# Designing a minibinder for FliW

The site on flagellar assembly factor FliW from Solirubrobacterales posed a problem of mixed chemistry. Aromatic and aliphatic patches lay among acidic clusters, arginines and exposed backbone, so a binder had to cover nonpolar surface while accommodating the polar groups beside it.

Target sequence: MSSLTIDSSRFGQLEIDSAAVLEFPEGLIGLAGSRYALLADDPEAPFIWLQSLEDASLALPVTNPHRFFADFAVEVVDEDVERLGLDGSSAMDVYVTVRAAPAVEEFTANLKAPILVRAGQAWQVINQAPGCELRVPLFASSETSGAATAGGNAEN

Starting design, 67 residues: PPTRPIPARPPLGGAADRMSDEELKAELRKMLPPPPGLAELNEAIQERQDREIQNAVDRQAGREPSQ

Folding the sequences together gives this model.
């Protein structure tokens, strides 16, 4: 068992299990760096932080999209599947980033560029699945029942 | 361009399936007051990502930039 000491502007200095490190061979879209860790105080926490190991100030909140979008699916163009070696034979863990808004009821998830995890490696991919957009509300509006799943927009 | 489904598995957060929307909102509210400076950084990061993701989407669709 090995551990690493990392610095986080949000959490201070941490010791993490080296098995919690994710290598992003192509990084996150638009961001520098290739090494991140999933940080949670509680292993059952519904929202966790994807903390950069190379930039202490870079941490993104992520969540499992399944709780919020029952029909969530990932479809990737064949070119990206081949380039990234995503053979599709086994399921991958999936996270989506959460974007804050002035009210928690307005927080959104990025279903257009989910993060796929397999065997300590991760990729942020462009998702072609219908309805998976950049800023999809996490919570159904109070204005309708039976709000749309996966990419639905209950408020507009 | 042709696409392929990627089988996705829920990550370790099974507790979220047992939580109500109100409990999940309460968890998110614990995140709302980030340290000073971090909130602004997270917003800038997400804006940059949104732009780059949209550029990638447009390229895969063969679209010219839209207004």
């Amino acid at each position: 068992m090995s551990s690493l000491t990392i610095d986080s502007s949000r959490f201070g200095q941490l010791e993490i299990d080296s098995a919690a490190v994710l290598e992003f061979p192509e990084g996150l879209i638009g961001l520098a760096g290739s090494r991140y860790a999933l940080l949670a105080d509680d292993p059952e926490a519904p929202f966790i932080w994807l903390q950069s190991l190379e930039d202490a100030s870079l941490a993104l909140p992520v969540t499992n999209p399944h709780r919020f979008f029952a029909d969530f699916a990932v479809e990737v163009v064949d070119e990206d599947v081949e380039r990234l070696g995503l053979d599709g034979s086994s399921a991958m863990d999936v996270y989506v980033t959460v974007r804050a808004a002035p009210a928690v009821e307005e927080f959104t998830a990025n279903l257009k560029a989910p993060i796929l995890v397999r065997a300590g490696q991760a990729w942020q991919v462009i998702n072609q699945a219908p309805g998976c957009e950049l800023r999809v509300p996490l919570f159904a509006s109070s204005e309708t029942s039976g709000a749309a799943t996966a990419g639905g927009n209950a408020e507009n | 361009p042709p696409t392929r489904p990627i089988p996705a598995r829920p990550p370790l957060g099974g507790a979220a399936d047992r939580m109500s929307d109100e409990e999940l909102k309460a968890e998110l509210r614990k995140m709302l007051p980030p340290p000073p400076g971090l909130a602004e950084l997270n917003e800038a990061i997400q804006e940059r990502q949104d732009r780059e993701i949209q550029n990638a989407v447009d390229r895969q669709a063969g679209r010219e930039p839209s207004q």

The binder met the target through an extended N-terminal segment, including a short strand, and two helices. All structures and binding effects here were computed, and none was tested experimentally. Each variant was built on, and compared with, the best design so far, called the baseline.

## 1. A8→V and D17→E

Predicted affinity following A8→V and D17→E turned out higher. In the N-terminal loop, alanine had touched target V94, and the branched valine also reached V74. Position 17 only grazed target R67 with either acid, so fuller hydrophobic packing at position 8 was the likelier cause. Both mutations entered the baseline.

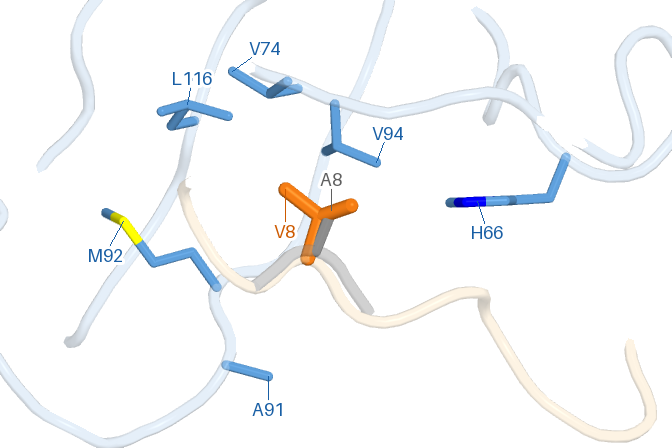
A8→V near target V74 and V94, with the old side chain gray, the new one orange and target residues blue. These views use one predicted model apiece and draw its polar contacts as dashes; only those that persist from model to model count as bonds in the text.

## 2. R9→K and R48→Q

The bottom line on R9→K with R48→Q was that modelled binding was essentially unaffected. Lysine kept the loop's salt bridge to target D93 and its backbone pairing with M92. In the second helix, glutamine hydrogen-bonded to the backbone of target G30 as arginine had. The exchanges looked chemically equivalent, and the baseline stood.

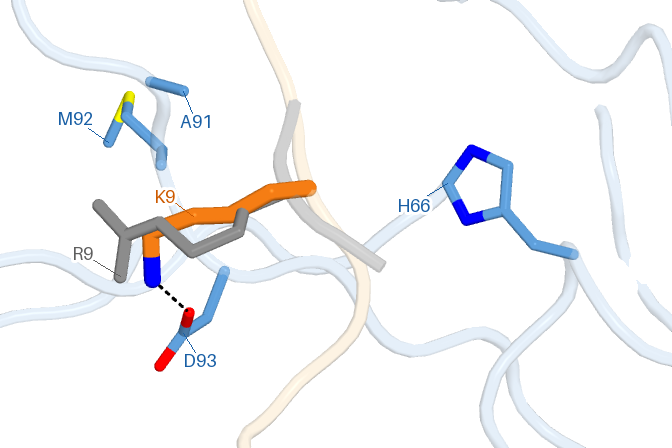
R9→K beside target A91, M92 and D93.

## 3. V8→P, P11→G and D21→E

Together, V8→P, P11→G and D21→E pushed predicted binding downward. Proline gave up the packing against target V74 and V94, while glycine lost touch with N64. In the first helix, E21 still met target F139 but no longer paired with R67. Any of these losses could have mattered, and none of the mutations was kept.

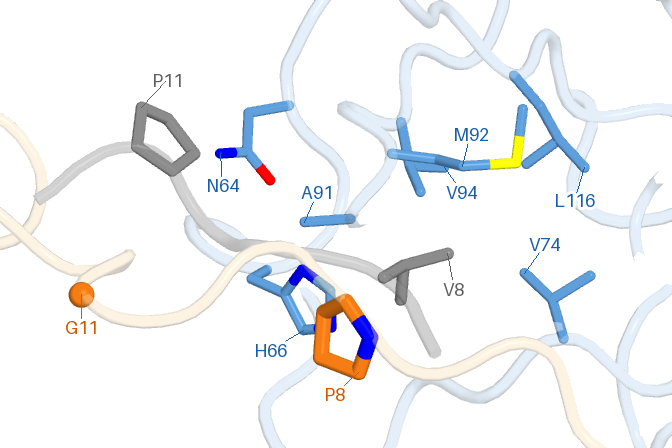
V8→P and P11→G near target N64, V74 and V94.

## 4. R4→Y and M31→E

With R4→Y and M31→E, affinity was classed as compromised in the models. Tyrosine preserved the strand's backbone pairing with target V76 but could not replace arginine's salt bridges to D78 and E82. Glutamate at position 31, in the first helix, left target F47 and W49, making a backbone hydrogen bond to R10 instead. Each mutation appeared to remove chemistry suited to its patch, and both were dropped.

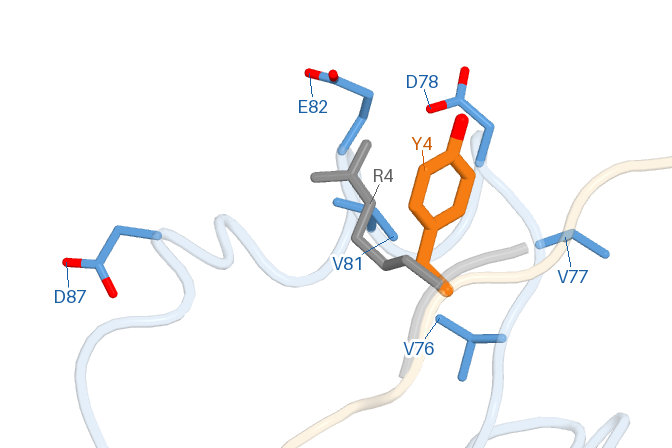
R4→Y beside target V76, D78 and E82.

## 5. T3→N, Q49→L and D50→Y

The variant carrying T3→N, Q49→L and D50→Y probably bound worse, by prediction. Asparagine in the strand lost packing on target V76 and V77. In the second helix, leucine traded hydrogen bonds to target I29 and Q124 for contact with G30 and L31. Tyrosine lay against target R99 and R135 without aspartate's salt bridges, a plausible cost beside positive charges. The baseline was retained.

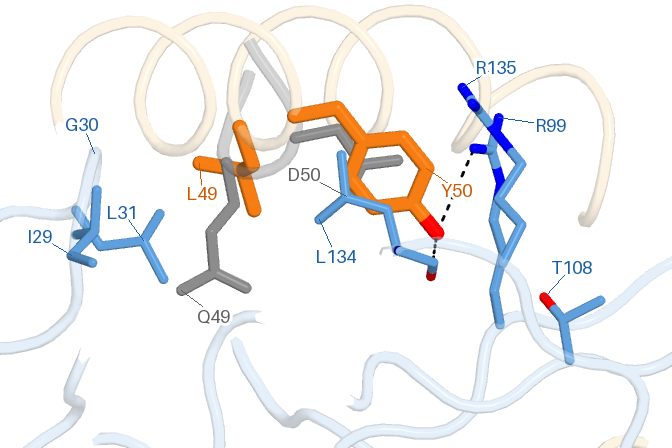
D50→Y and Q49→L near target G30, L31, R99 and R135.

## 6. P11→H, D50→E and A56→E

With P11→H, D50→E and A56→E, the binder was predicted to outperform the baseline. E50 kept the salt bridges to target R99 and R135, and its longer chain also packed against those arginines. H11 only brushed target N64 and H66, whereas proline had rested on N64. E56 stayed on target I126 but brought a like charge near D80. Position 50 offered the clearest explanation, though it was not isolated. All three mutations were carried forward.

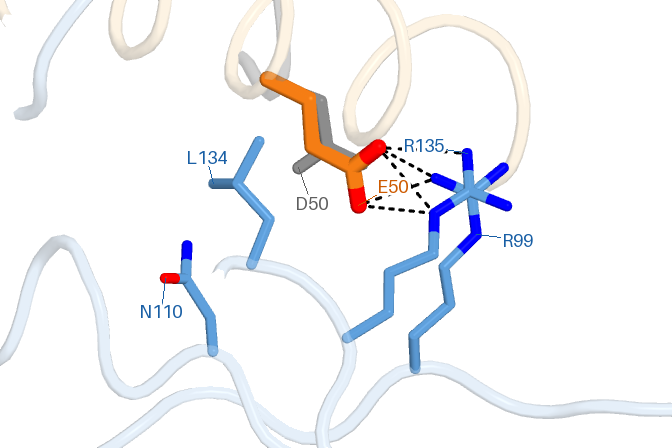
D50→E beside target R99, L134 and R135.

## 7. P10→T, Q49→N and I53→F

Computed affinity after P10→T, Q49→N and I53→F came out far lower. Threonine stayed on target H66 but lost the loop's backbone hydrogen bond to it. The shorter amide at position 49 still reached the backbone of target I29, but not Q124. Phenylalanine, in the second helix, shifted from target L134 toward Q124 and I126, perhaps fitting less well than isoleucine. The variant was set aside.

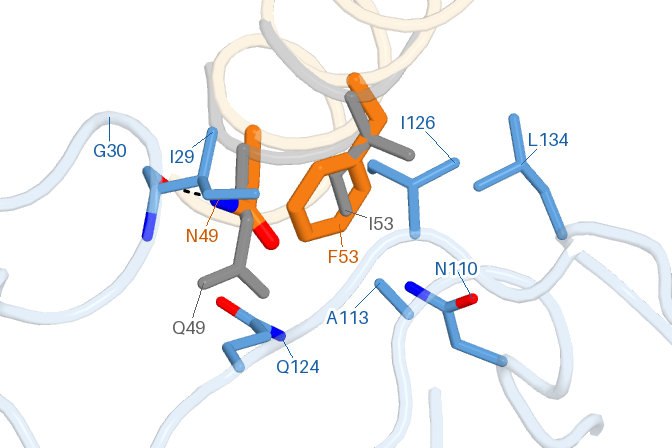
I53→F and Q49→N near target I29, Q124, I126 and L134.

## 8. L28→V, M31→Y and R48→F

For L28→V, M31→Y and R48→F, the net prediction was poorer binding. In the first helix, the shorter valine no longer reached target F139. Tyrosine left target F47, W49 and P61 for the region around D41 and D42, while F48 settled on G30. Binder L24 and E27 also lost contact with target F47, suggesting a loosened hold on the aromatic patch. Nothing was adopted.

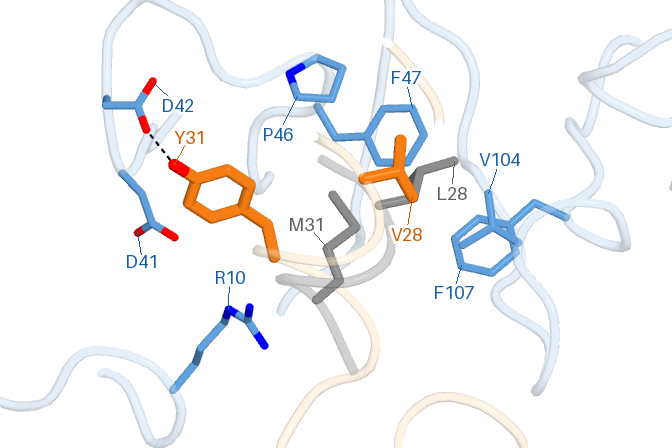
L28→V and M31→Y near target D41, D42, F47 and F107.

## 9. P10→D and L28→E

In the models, P10→D and L28→E moved binding downward. Aspartate, like threonine earlier, lost the backbone hydrogen bond to target H66. E28 kept leucine's neighbors, target F47, V104, F107 and F139, but placing a carboxylate among nonpolar groups likely carried a desolvation cost. Binder R29 also lost its salt bridge to target E105. The baseline stayed.

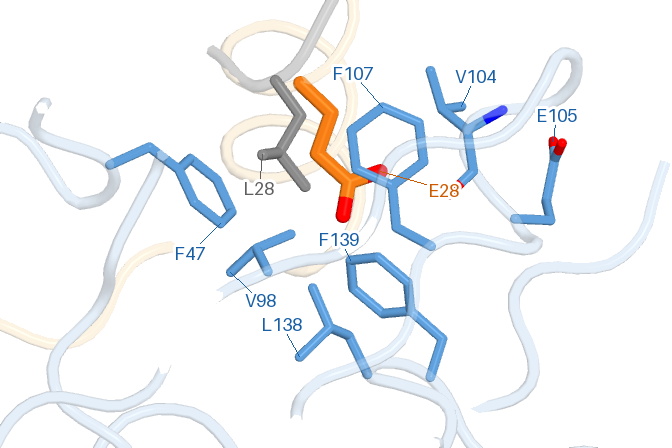
L28→E among target F47, V104, F107 and F139.

## 10. V8→L and H11→L

V8→L with H11→L left the predicted affinity class unaltered. L8 retained target V74 and V94 and extended to H66 and F72. L11 packed on target N64, H66 and R67, where histidine had made little contact. The loop evidently had room for larger aliphatic groups, but the added packing brought no clear benefit, and neither mutation was kept.

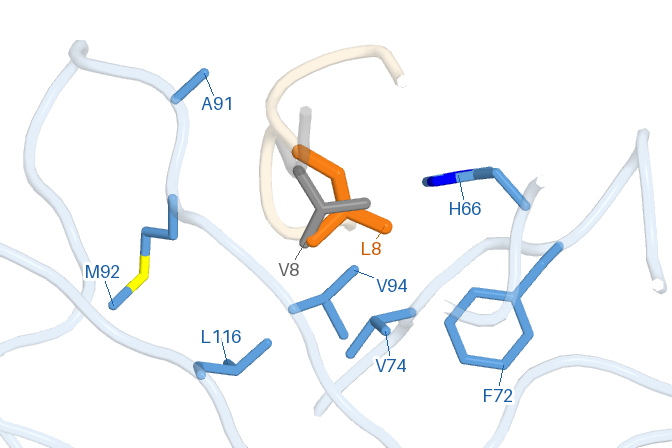
V8→L near target H66, F72, V74 and V94.

## 11. L12→M and L38→M

The L12→M, L38→M variant was expected to bind about equally well. Loop residue 12, previously without a stable partner, now touched target N64, D93 and Y95. In the second helix, M38 kept target S9 but lost R10. These changes may have been minor or may have cancelled, and the baseline was unchanged.

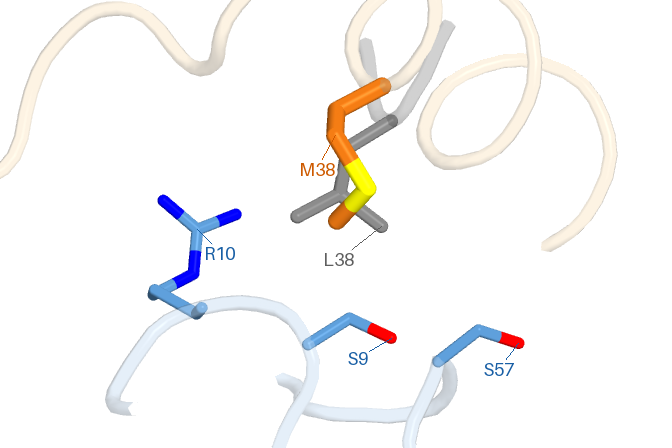
L38→M beside target S9, R10 and S57.

## 12. L12→N and E50→W

L12→N and E50→W made what was likely a poorer binder than the baseline, according to the models. Position 12 had no lasting target contact with either side chain. Tryptophan kept only target L134, giving up the salt bridges to R99 and R135, and binder Q46 lost its hydrogen bond to target V98. As with tyrosine, losing the acid at position 50 was the probable cause. Both mutations were discarded.

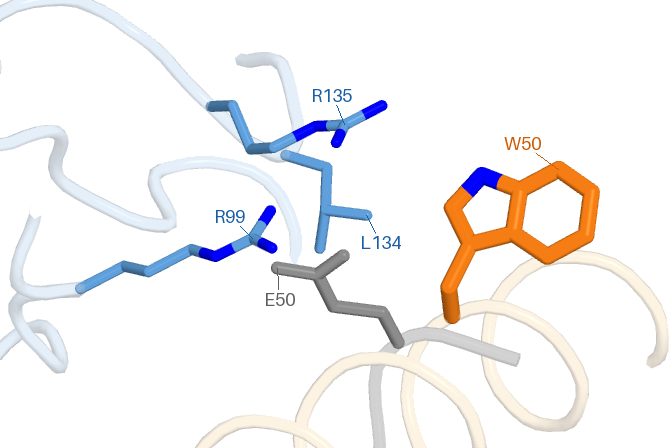
E50→W beside target R99, L134 and R135.

## 13. L32→F and N42→L

Modelled affinity following L32→F and N42→L proved higher. In the loop after the first helix, leucine had touched only target F107, whereas phenylalanine also covered W49, P61 and A100. In the second helix, leucine replaced a scarcely engaged asparagine and packed on target W49 and P61. Although binder M31 lost target P61, the new side chains converged on one hydrophobic patch, plausibly burying it more fully. Both joined the baseline.

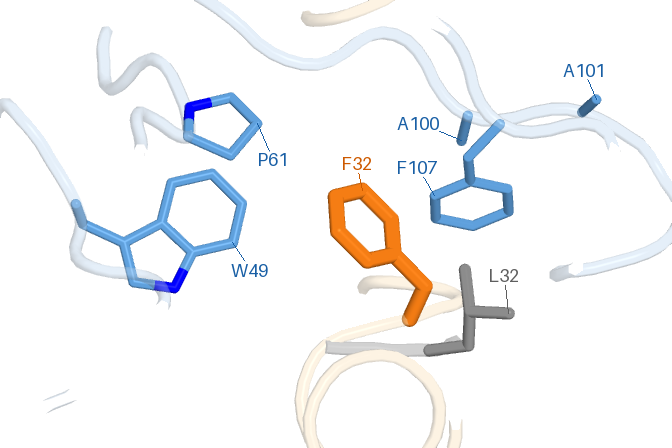
L32→F against target W49, P61, A100 and F107.

## 14. T3→Q, R29→K and I53→F

The overall forecast for T3→Q, R29→K and I53→F was weaker binding. Glutamine lost the strand's packing on target V76, and lysine in the first helix lost the salt bridge to E105. F53 kept isoleucine's partners, including target I29 and L134, so its own contacts did not explain the decline, although nearby binder E50 lost touch with L134. The baseline held.

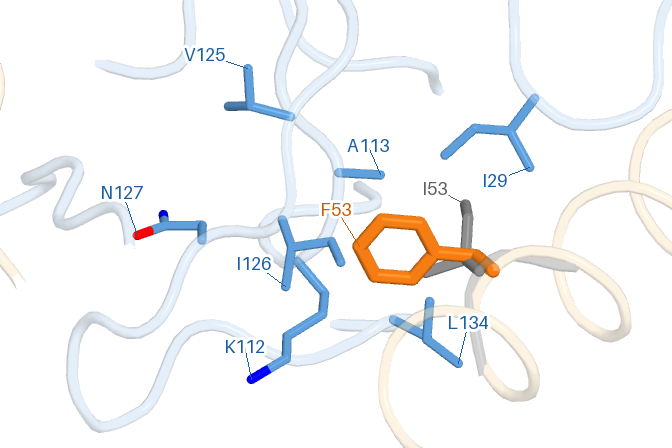
I53→F among target I29, K112, A113, I126 and L134.

## 15. V8→A and Q49→R

V8→A with Q49→R sent computed binding downward. Restoring alanine gave up target V74, consistent with the first variant. Arginine preserved the hydrogen bonds to target I29 and Q124, but put a bulky cation against L31 and L60, and binder L42 slipped off target P61. Either mutation could have been responsible, and neither was retained.

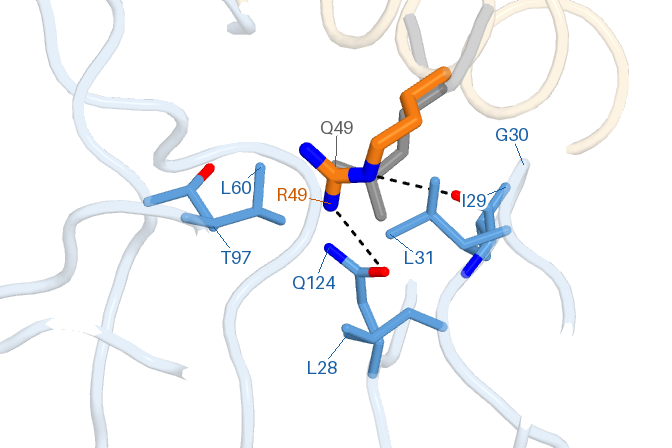
Q49→R near target I29, L31, L60 and Q124.

## 16. R4→L, G14→S and I53→Y

Predicted affinity for R4→L, G14→S and I53→Y fell in the compromised class. Leucine, like tyrosine earlier, kept the backbone pairing with target V76 but forfeited the salt bridges to D78 and E82. Loop residue 14 lost a faint contact with target E44. Y53 left target K112 and I126 and hydrogen-bonded to Q124, apparently displacing binder Q49 from that partner. The variant was rejected.

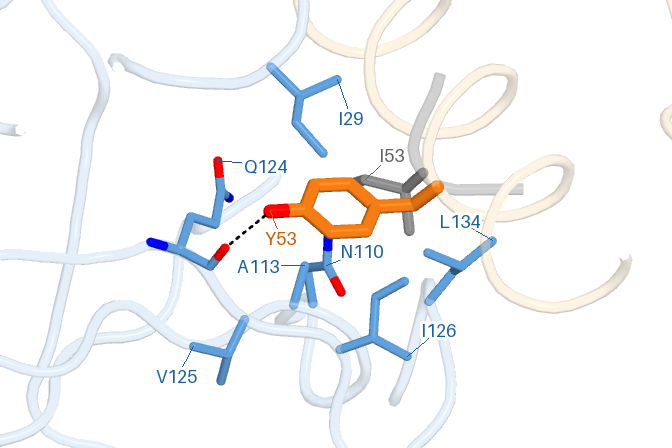
I53→Y near target I29, Q124, I126 and L134.

## 17. E43→A, Q49→N and V57→E

The variant with E43→A, Q49→N and V57→E, all in the second helix, probably bound about equally, by the computed estimate. Alanine removed only a marginal contact with target R99. N49 this time reached both target I29 and Q124, so asparagine alone seemed an unlikely cause of variant 7's large drop. E57 gained a salt bridge to target K112, while binder R59 lost its own to target E79. The baseline remained.

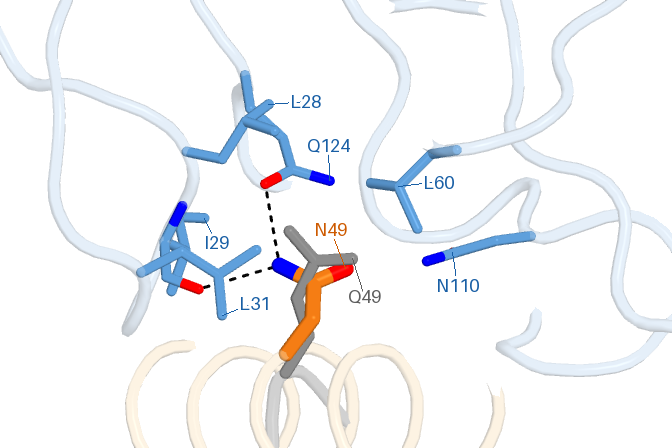
Q49→N near target I29, L31 and Q124.

## 18. Q49→M and E50→D

Q49→M and E50→D gave a binder expected to be on par with the baseline. Methionine replaced hydrogen bonds to target I29 and Q124 with packing on L31 and L60, suggesting those bonds were dispensable. Aspartate kept the salt bridges to target R99 and R135, with less packing. Charge thus seemed more important than length at position 50, weakening the case that D50→E alone drove variant 6. Neither mutation was adopted.

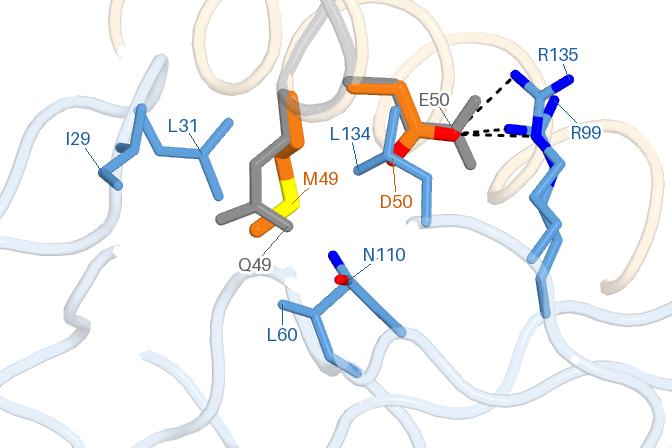
Q49→M and E50→D near target L31, L60, R99 and R135.

## What the predictions favored

The best design was variant 13, carrying A8→V, P11→H, D17→E, L32→F, N42→L, D50→E and A56→E. It was predicted to bind far better than the starting design, with a confidently modelled interface.

Final sequence: PPTRPIPVRPHLGGAAERMSDEELKAELRKMFPPPPGLAELLEAIQERQEREIQNEVDRQAGREPSQ

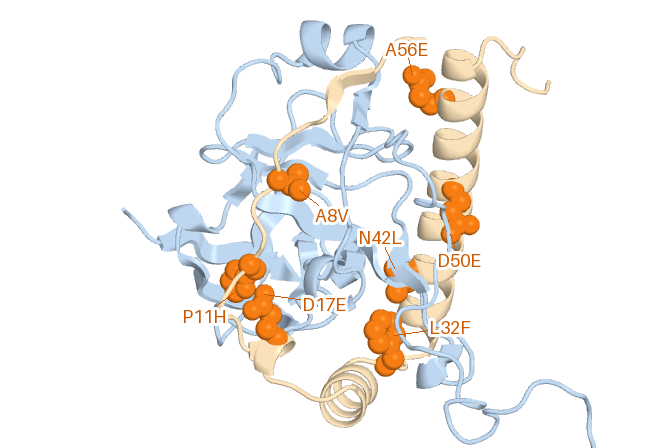
The final complex, with the target pale blue, the binder pale orange and side chains differing from the start as orange spheres.

Because every variant combined mutations, preferences at single positions remained inferences. Along the N-terminal segment, the predictions favored backbone pairing with target V74, V76 and M92. They also favored threonine at binder position 3, arginine at 4 facing target D78 and E82, valine or leucine at 8, a cation at 9 and proline at 10.

The target's hydrophobic surface around F47, W49, P61 and F107 was best served by binder L28, M31, F32 and L42, with the unvaried L24 alongside. In the second helix, the models preferred an acid at position 50 against target R99 and R135, and isoleucine at 53. Position 49 was more tolerant, accepting asparagine or methionine as well as glutamine.

The changes to avoid, judging by predicted binding, were acids at binder positions 28 and 31, aromatic rings at 31, 50 and 53, a shortened side chain at 8 or 28, and loss of the charge at 4 or 50.